The surface this binder covers on the DUF1257 domain-containing protein from Thermodesulfobacteriota is made mostly of a helix and a neighbouring strand near the end of the chain. The helix presents small and hydrophobic residues flanked by lysines, while the strand offers backbone groups for hydrogen bonding.

The target sequence is: MSHVSHIQLKIYDLSAIKRACSRMGFRFMENQKTYIWYGKLVEPEKYPLPPGITEEELGHCDHAIQIPNARYEIGIIKRNGSYMLLCDFWDSKLKRAIGENGGLLKQAYGVEVIKEAVRKKRYSYNEKQVNSGIELTITL

The starting design, a 64-residue minibinder, is: VRLIRPVEDENGEIYIIVAAEIDAKTEEEYRRLRRKAREAAEKLLEEAGKDLPPDIRIEIDFVQ

Backbone model:
Amino acid sequence: MSHVSHIQLKIYDLSAIKRACSRMGFRFMENQKTYIWYGKLVEPEKYPLPPGITEEELGHCDHAIQIPNARYEIGIIKRNGSYMLLCDFWDSKLKRAIGENGGLLKQAYGVEVIKEAVRKKRYSYNEKQVNSGIELTITL
Amino acid sequence: VRLIRPVEDENGEIYIIVAAEIDAKTEEEYRRLRRKAREAAEKLLEEAGKDLPPDIRIEIDFVQ
């Protein structure tokens, strides 16, 4: 089943999403105006589009994220002073790479935002991948 | 930061754990340093929170 979903990020900070892509091995495609998805809505009454998104908008974006070995891409769309991420979770490789509902990508973005705040305060930090997450140890 | 995922039957909450390492020789020194570290971590997260998705939970943990 095709499920287009959005991940709302508060973006004045494209650099944080670029760093998140880098850490996850994804390619940030600046100014790519289309993203690959299934191309057709399936059962739209059962699986409605995110609020504020029309069918005609699908596949169009301001930037994109390409995931190695995945067929579909993630679209980054500027909306009302922030960026929205859209993708079609029907691609199992894309879904595995970013997690159910995009949770792994959101986590990576959040880590990069926190790391930037740490750097601005001149704190030291150490980063370690553990089980299913990332441990950031900050030295004050 | 340590991701602790809730069991899949929850709302899919995403956690980031910010661990502050405390090097203390006495319990009283540990309490003092922990208080200072908590204050610093709260200020840090208040600033960072402006740019975070609202469905990310951040927990502060203190380790030795």
């Amino acid at each position: 089943m095709s499920h287009v979903s959005h991940i709302q990020l508060k973006i004045y900070d494209l650099s944080a999403i670029k760093r998140a892509c880098s850490r996850m091995g994804f390619r940030f495609m600046e100014n790519q105006k289309t993203y690959i998805w299934y191309g057709k809505l399936v059962e739209p009454e059962k699986y409605p589009l995110p609020p504020g998104i029309t069918e005609e908008e699908l596949g169009h974006c301001d930037h994109a994220i390409q995931i190695p070995n995945a067929r579909y891409e993630i679209g980054i769309i500027k909306r009302n002073g922030s960026y929205m991420l859209l993708c079609d979770f029907w691609d199992s490789k894309l879904k595995r790479a970013i997690g159910e509902n995009g949770g792994l990508l959101k986590q990576a973005y959040g880590v990069e935002v926190i790391k930037e705040a740490v750097r601005k305060k001149r704190y030291s930090y150490n980063e370690k991948q553990v089980n299913s997450g990332i441990e950031l140890t900050i030295t004050l | 930061v340590r991701l602790i995922r809730p069991v899949e039957d929850e709302n899919g909450e995403i956690y980031i754990i910010v661990a502050a390492e405390i090097d203390a020789k006495t319990e009283e020194e540990y309490r003092r340093l922990r208080r200072k570290a908590r204050e610093a971590a709260e200020k840090l997260l208040e600033e960072a929170g402006k740019d975070l998705p609202p469905d990310i939970r951040i927990e502060i943990d203190f380790v030795q």

All structures here, and the effects of every change, are computed rather than measured. Each variant is built from the running best and compared with it, beginning with the starting design.

Problem: What does E to L at position 21, in the binder's first strand, do to the predicted strength of the complex?

Solution: Nothing notable. The glutamate only grazes the target's T137 and I138. Leucine gains a backbone hydrogen bond with I138, but without apparent benefit, so the starting design stays.

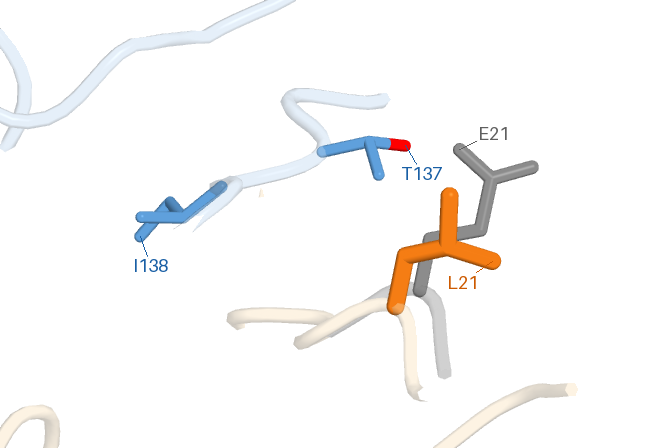
E to L at position 21, with the old side chain gray, the new one orange, and target residues T137 and I138 blue. The close-ups each come from a single predicted structure, whose polar contacts are dashed; the discussion ignores those that don't recur across predictions.

Problem: If L to V at position 3, in the binder's opening loop, were the only difference, would predicted binding remain the same?

Solution: Yes, roughly. Leucine rests against the target's Q107 and G133, while the shorter valine cannot be placed reliably. Those leucine contacts may count for little.

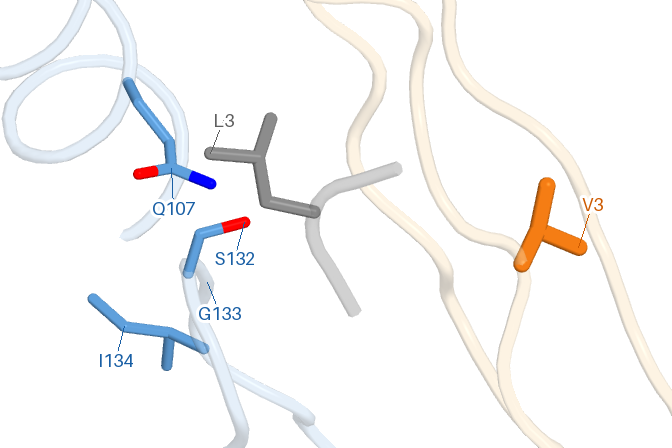
L to V at position 3, overlaid on the earlier pose, near target Q107 and G133.

Problem: Does E to Q at position 21 bring about stronger predicted binding?

Solution: No, it about matches the running best. Glutamine removes the charge from a residue that hardly reaches the target strand, and its own placement is uncertain.

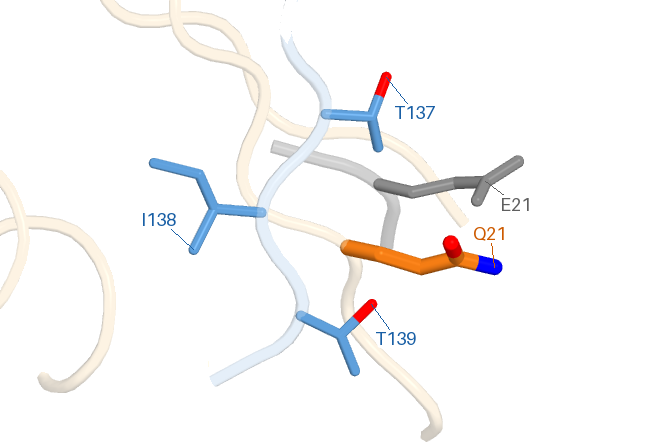
E to Q at position 21, beside target T137, I138 and T139.

Problem: What does E to K at position 21 do to the modelled strength of the complex?

Solution: Very little. Lysine finds no lasting contact, and the binder's A19 loses its backbone hydrogen bond with target I138. In this design, even reversing the charge appears unimportant.

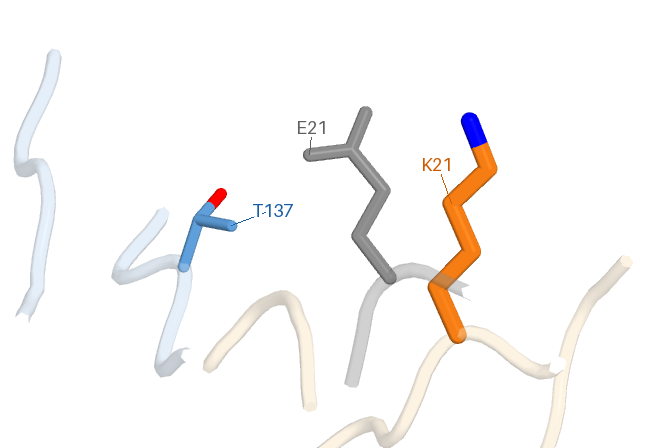
E to K at position 21, beside target T137.

Problem: With V to Y at position 1 as the only difference, would predicted binding stay the same?

Solution: Yes, more or less. At the tip of the opening loop, valine touches target E135 and L136 and forms a backbone hydrogen bond with L136. Where the larger tyrosine sits is unclear, so the contacts cannot explain the tie.

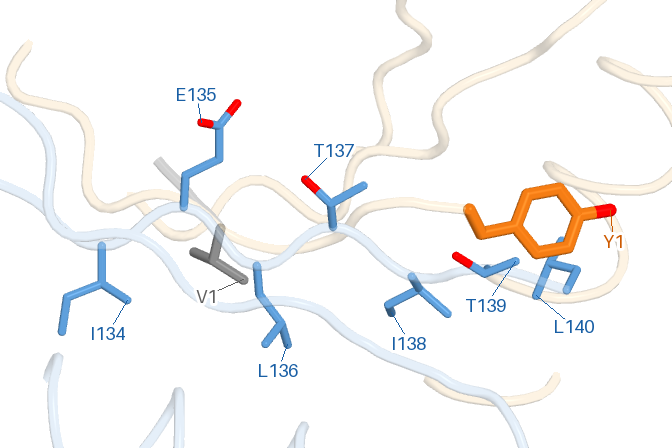
V to Y at position 1, overlaid on the earlier pose, along target I134 to L140.

Problem: Does L to A at position 3 improve predicted binding?

Solution: No, it stays about level. Alanine removes most of the side chain that meets target Q107 and G133, and has no well-defined placement. As with valine, the result suggests that leucine is dispensable here.

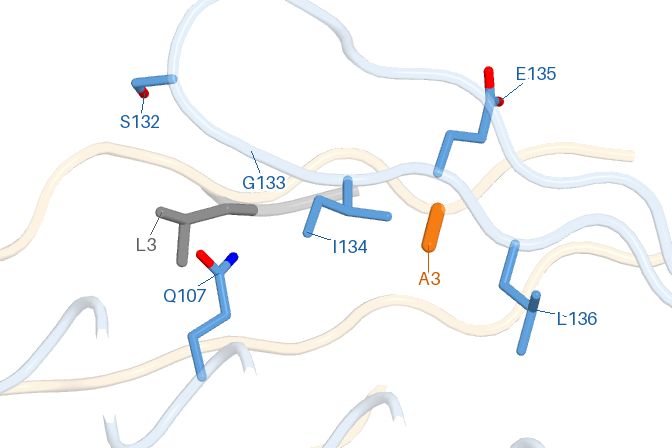
L to A at position 3, overlaid on the earlier pose, near target Q107 and S132 to L136.

Problem: What does L to N at position 52, in the loop after the binder's helix, do to the complex?

Solution: It is predicted to weaken it. Leucine lies against G110 and V113 on the target helix, whereas asparagine cannot be positioned with confidence. A polar amide is probably a poor substitute on this nonpolar patch. The starting design remains the running best.

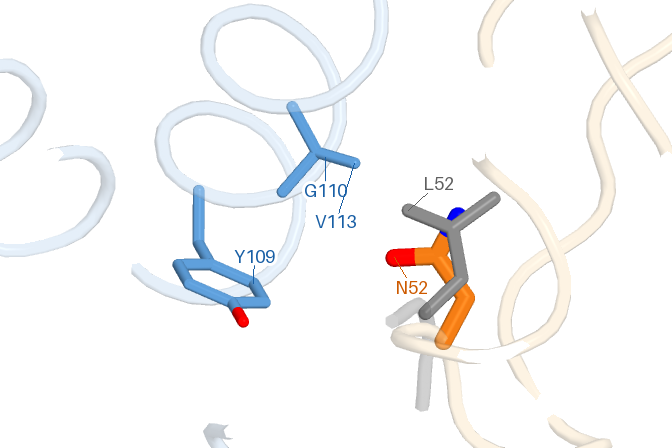
L to N at position 52, beside target Y109, G110 and V113.

Problem: If I to P at position 14, in the loop just before the binder's first strand, were the only difference, would predicted binding remain the same?

Solution: No, it would increase greatly. Isoleucine contacts target G103 and Q107, and proline keeps those while adding L104. Nearby, the backbone of binder E13 gains a hydrogen bond to target S132, and binder Y15 gains a backbone hydrogen bond to target Q107 and contact with S132. Meanwhile, binder L3 leaves target Q107 and G133, and binder D51 loses its hydrogen bond to target Y109.

Proline's ring restricts the backbone, which may hold the loop in a shape that lets its neighbours engage. This variant becomes the running best.

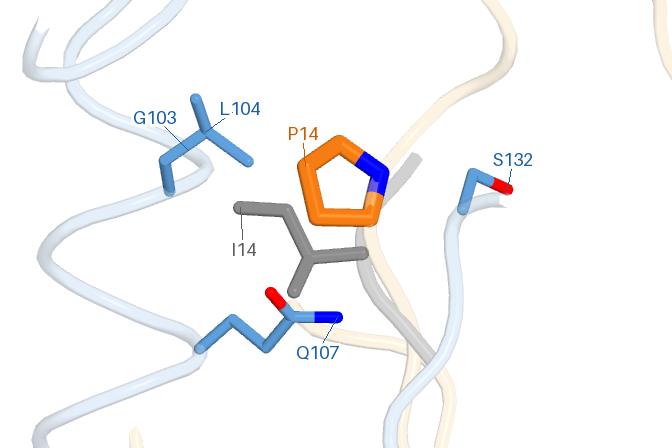
I to P at position 14, with the old binder overlaid on the new pose, near target G103, L104, Q107 and S132.

Problem: Does I to Y at position 17, in the binder's first strand, bring about stronger predicted binding?

Solution: No, it weakens sharply. Isoleucine leans on target E135 while its backbone hydrogen bonds with I134 and L136. Tyrosine holds no stable contact, and the binder shifts. Its V1, R2 and P6 pick up contacts, but its E13 and Y15 lose theirs around target S132 and G133. The bulky ring may disturb the pairing of the strands.

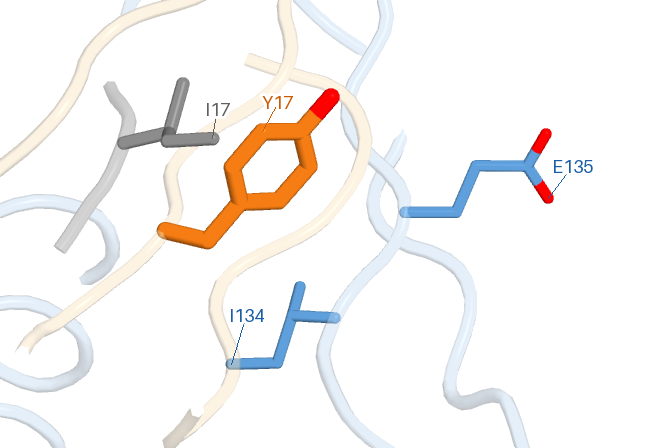
I to Y at position 17, beside target I134 and E135.

Problem: What does A to S at position 19, further along that strand, do to the computed strength of the complex?

Solution: It weakens it. Alanine touches target E135 and T137 and pairs its backbone with L136 and I138. Serine keeps only the bond to I138, and binder E13 and Y15 again lose contacts around target S132 and G133. The added hydroxyl may be awkward in a snug spot.

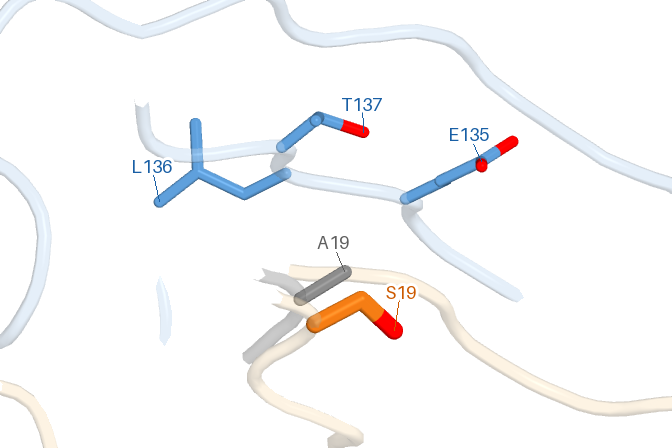
A to S at position 19, beside target E135, L136 and T137.

Problem: If only I to F at position 16, also in the first strand, separated a variant from the running best, would predicted binding be unchanged?

Solution: No, it would fall steeply. Isoleucine nestles against G110, V111 and I114 of the target helix. Phenylalanine is hydrophobic too, but has no reliable placement, perhaps because its rigid ring is too large for the space.

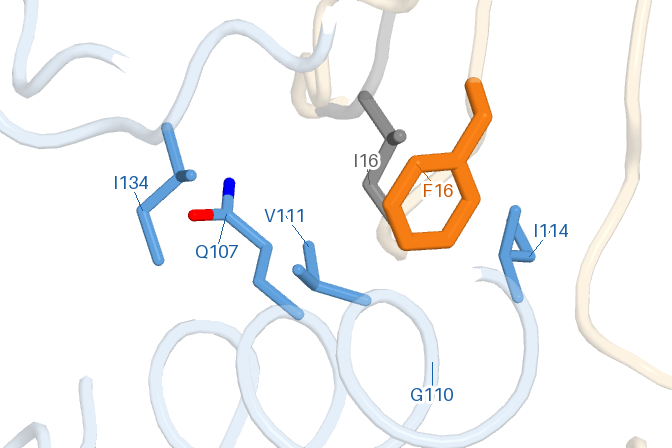
I to F at position 16, among target Q107, G110, V111, I114 and I134.

Problem: Does A to V at position 19 give tighter predicted binding?

Solution: No, binding weakens. Valine merely brushes target L136, T137 and I138, without alanine's backbone hydrogen bonds. Binder E21 loses a hydrogen bond to target T139, and binder I56 trades target K106 for Q107. Since both polar serine and nonpolar valine do worse, size is the likelier constraint.

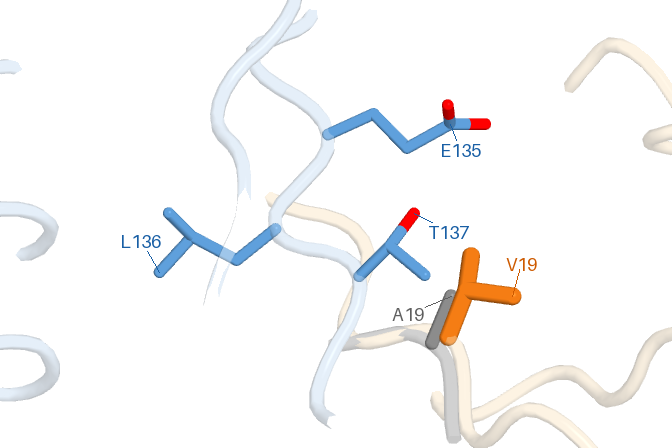
A to V at position 19, beside target E135, L136 and T137.

Problem: What does E to R at position 21 do to the predicted strength of the complex?

Solution: It strengthens it. In the running best, glutamate has a backbone hydrogen bond with target I138 and a hydrogen bond to T139. Arginine keeps the former, gives up the latter and lies against T137, while binder I56 gains contact with target Q107.

No salt bridge appears at position 21, so arginine's packing may matter more than its charge. Leucine, glutamine and lysine were tried without P14, which prevents a direct comparison. The running best now carries P14 and R21.

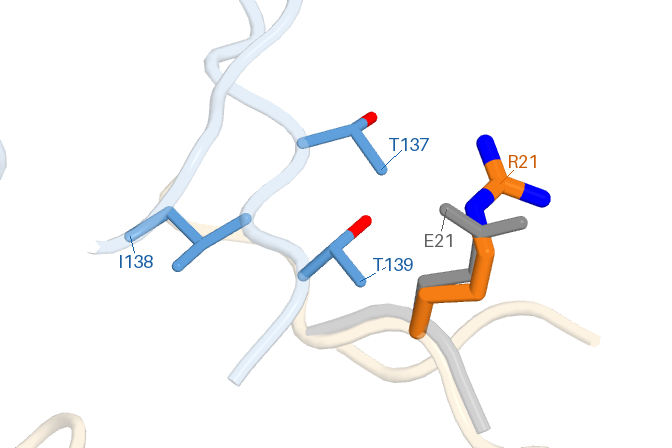
E to R at position 21, beside target T137, I138 and T139.

Problem: With E to N at position 13, in the loop beside the binder's P14, would predicted binding remain the same?

Solution: No, it would drop a long way. The backbone hydrogen bond to target S132 disappears, and asparagine makes no consistent contact. Binder Y15 also loses target S132, G133 and its backbone pairing with I134. Because glutamate's contact runs through its backbone, the change probably acts by altering the loop's shape.

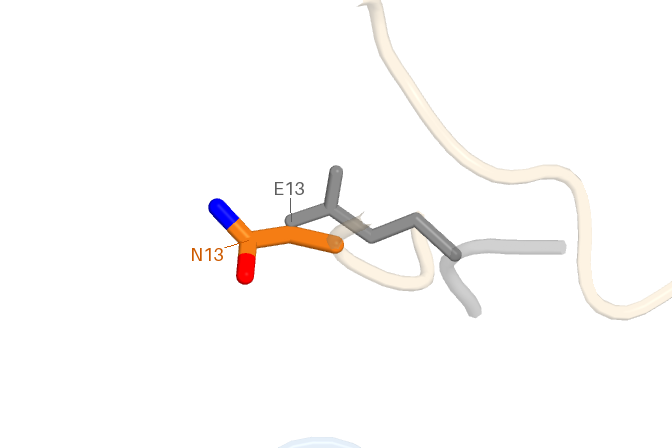
E to N at position 13, with no target residue near enough to be drawn.

Problem: Does K to R at position 43, in the binder's helix, bring about stronger modelled binding?

Solution: No, it becomes much weaker. Lysine only skims target K121, arginine has no persistent contact, and binder R21 slips off target T137. The contacts do not explain so large an effect from a change that preserves charge.

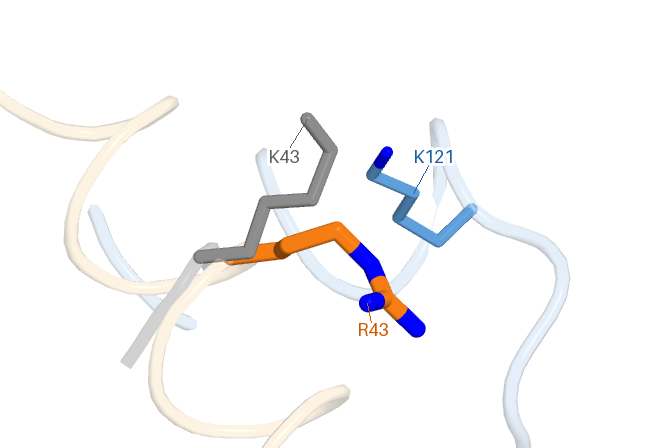
K to R at position 43, near target K121.

Problem: What does I to V at position 16 do to the predicted strength of the complex?

Solution: It weakens it greatly. Isoleucine now touches target Q107, G110, V111 and I114, while valine, a carbon shorter, reaches only V111. Binder E13 and Y15 lose target S132, and binder R21 loses target T137. Taken with phenylalanine, this suggests a site that needs a close match in size and shape.

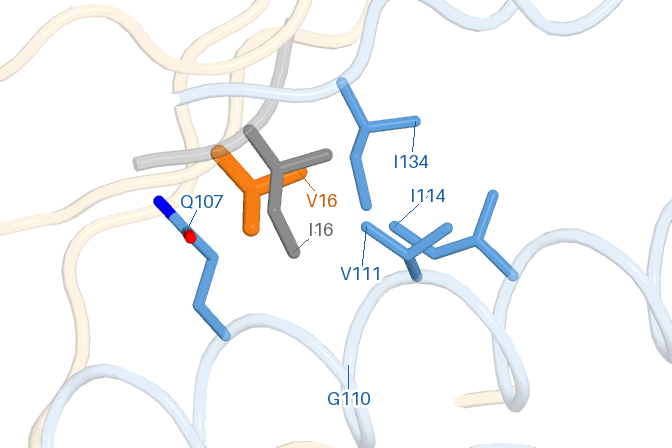
I to V at position 16, among target Q107, G110, V111, I114 and I134.

Problem: If P to I at position 14 were the only difference from the running best, would predicted binding remain the same?

Solution: No, it would decrease greatly. Proline sits against target G103, L104 and Q107, while the restored isoleucine has no dependable placement. R21 apparently cannot make up for its loss, so proline stays.

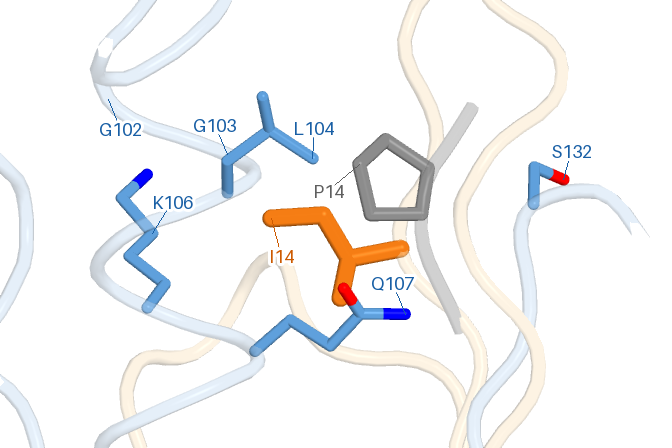
P to I at position 14, overlaid on the earlier pose, near target G103, L104, Q107 and S132.

The best design overall combines I to P at position 14 with E to R at position 21. It is predicted to bind far better than the starting design, and its interface is modelled with confidence.

Its sequence is: VRLIRPVEDENGEPYIIVAARIDAKTEEEYRRLRRKAREAAEKLLEEAGKDLPPDIRIEIDFVQ

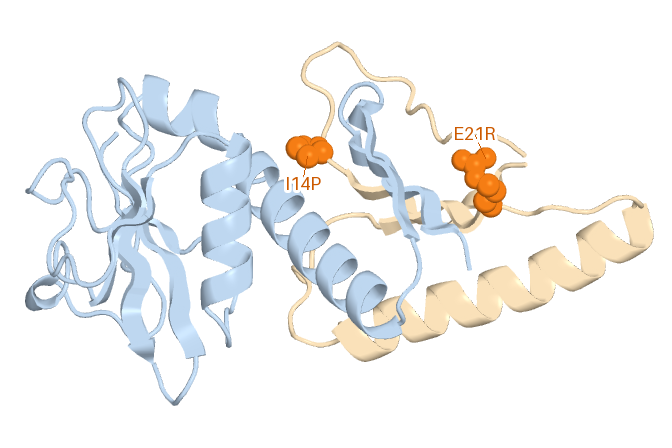
The whole final complex, with the target pale blue, the binder pale orange, and the side chains that differ from the start as orange spheres.

The predictions favor a binder that pairs a strand with the target's strand while covering the adjacent helix. The backbones of binder Y15, I17, A19 and R21 bond with target I134, L136 and I138, and binder I16 and V18 supply hydrophobic contact with the helix. Among the residues tried, the preferences are glutamate at 13 and rigid proline at 14 leading into the strand, branched isoleucine at 16 and 17, small alanine at 19 and, alongside P14, long arginine at 21.

The rest of the helix is covered largely by the binder's nonpolar L44, L45, L52, P53 and I56. At the edges, binder E47 and D55 form salt bridges with target K121 and K106, respectively. Of these positions, only 52 is tested by a variant. Binder positions 1 and 3 look tolerant, at least in the starting design.

The predictions argue against aromatic rings at binder positions 16 and 17, a shorter side chain at 16, extra bulk at 19, and asparagine at 13 or 52. They also favor keeping lysine over arginine at 43, for reasons the contacts leave unclear.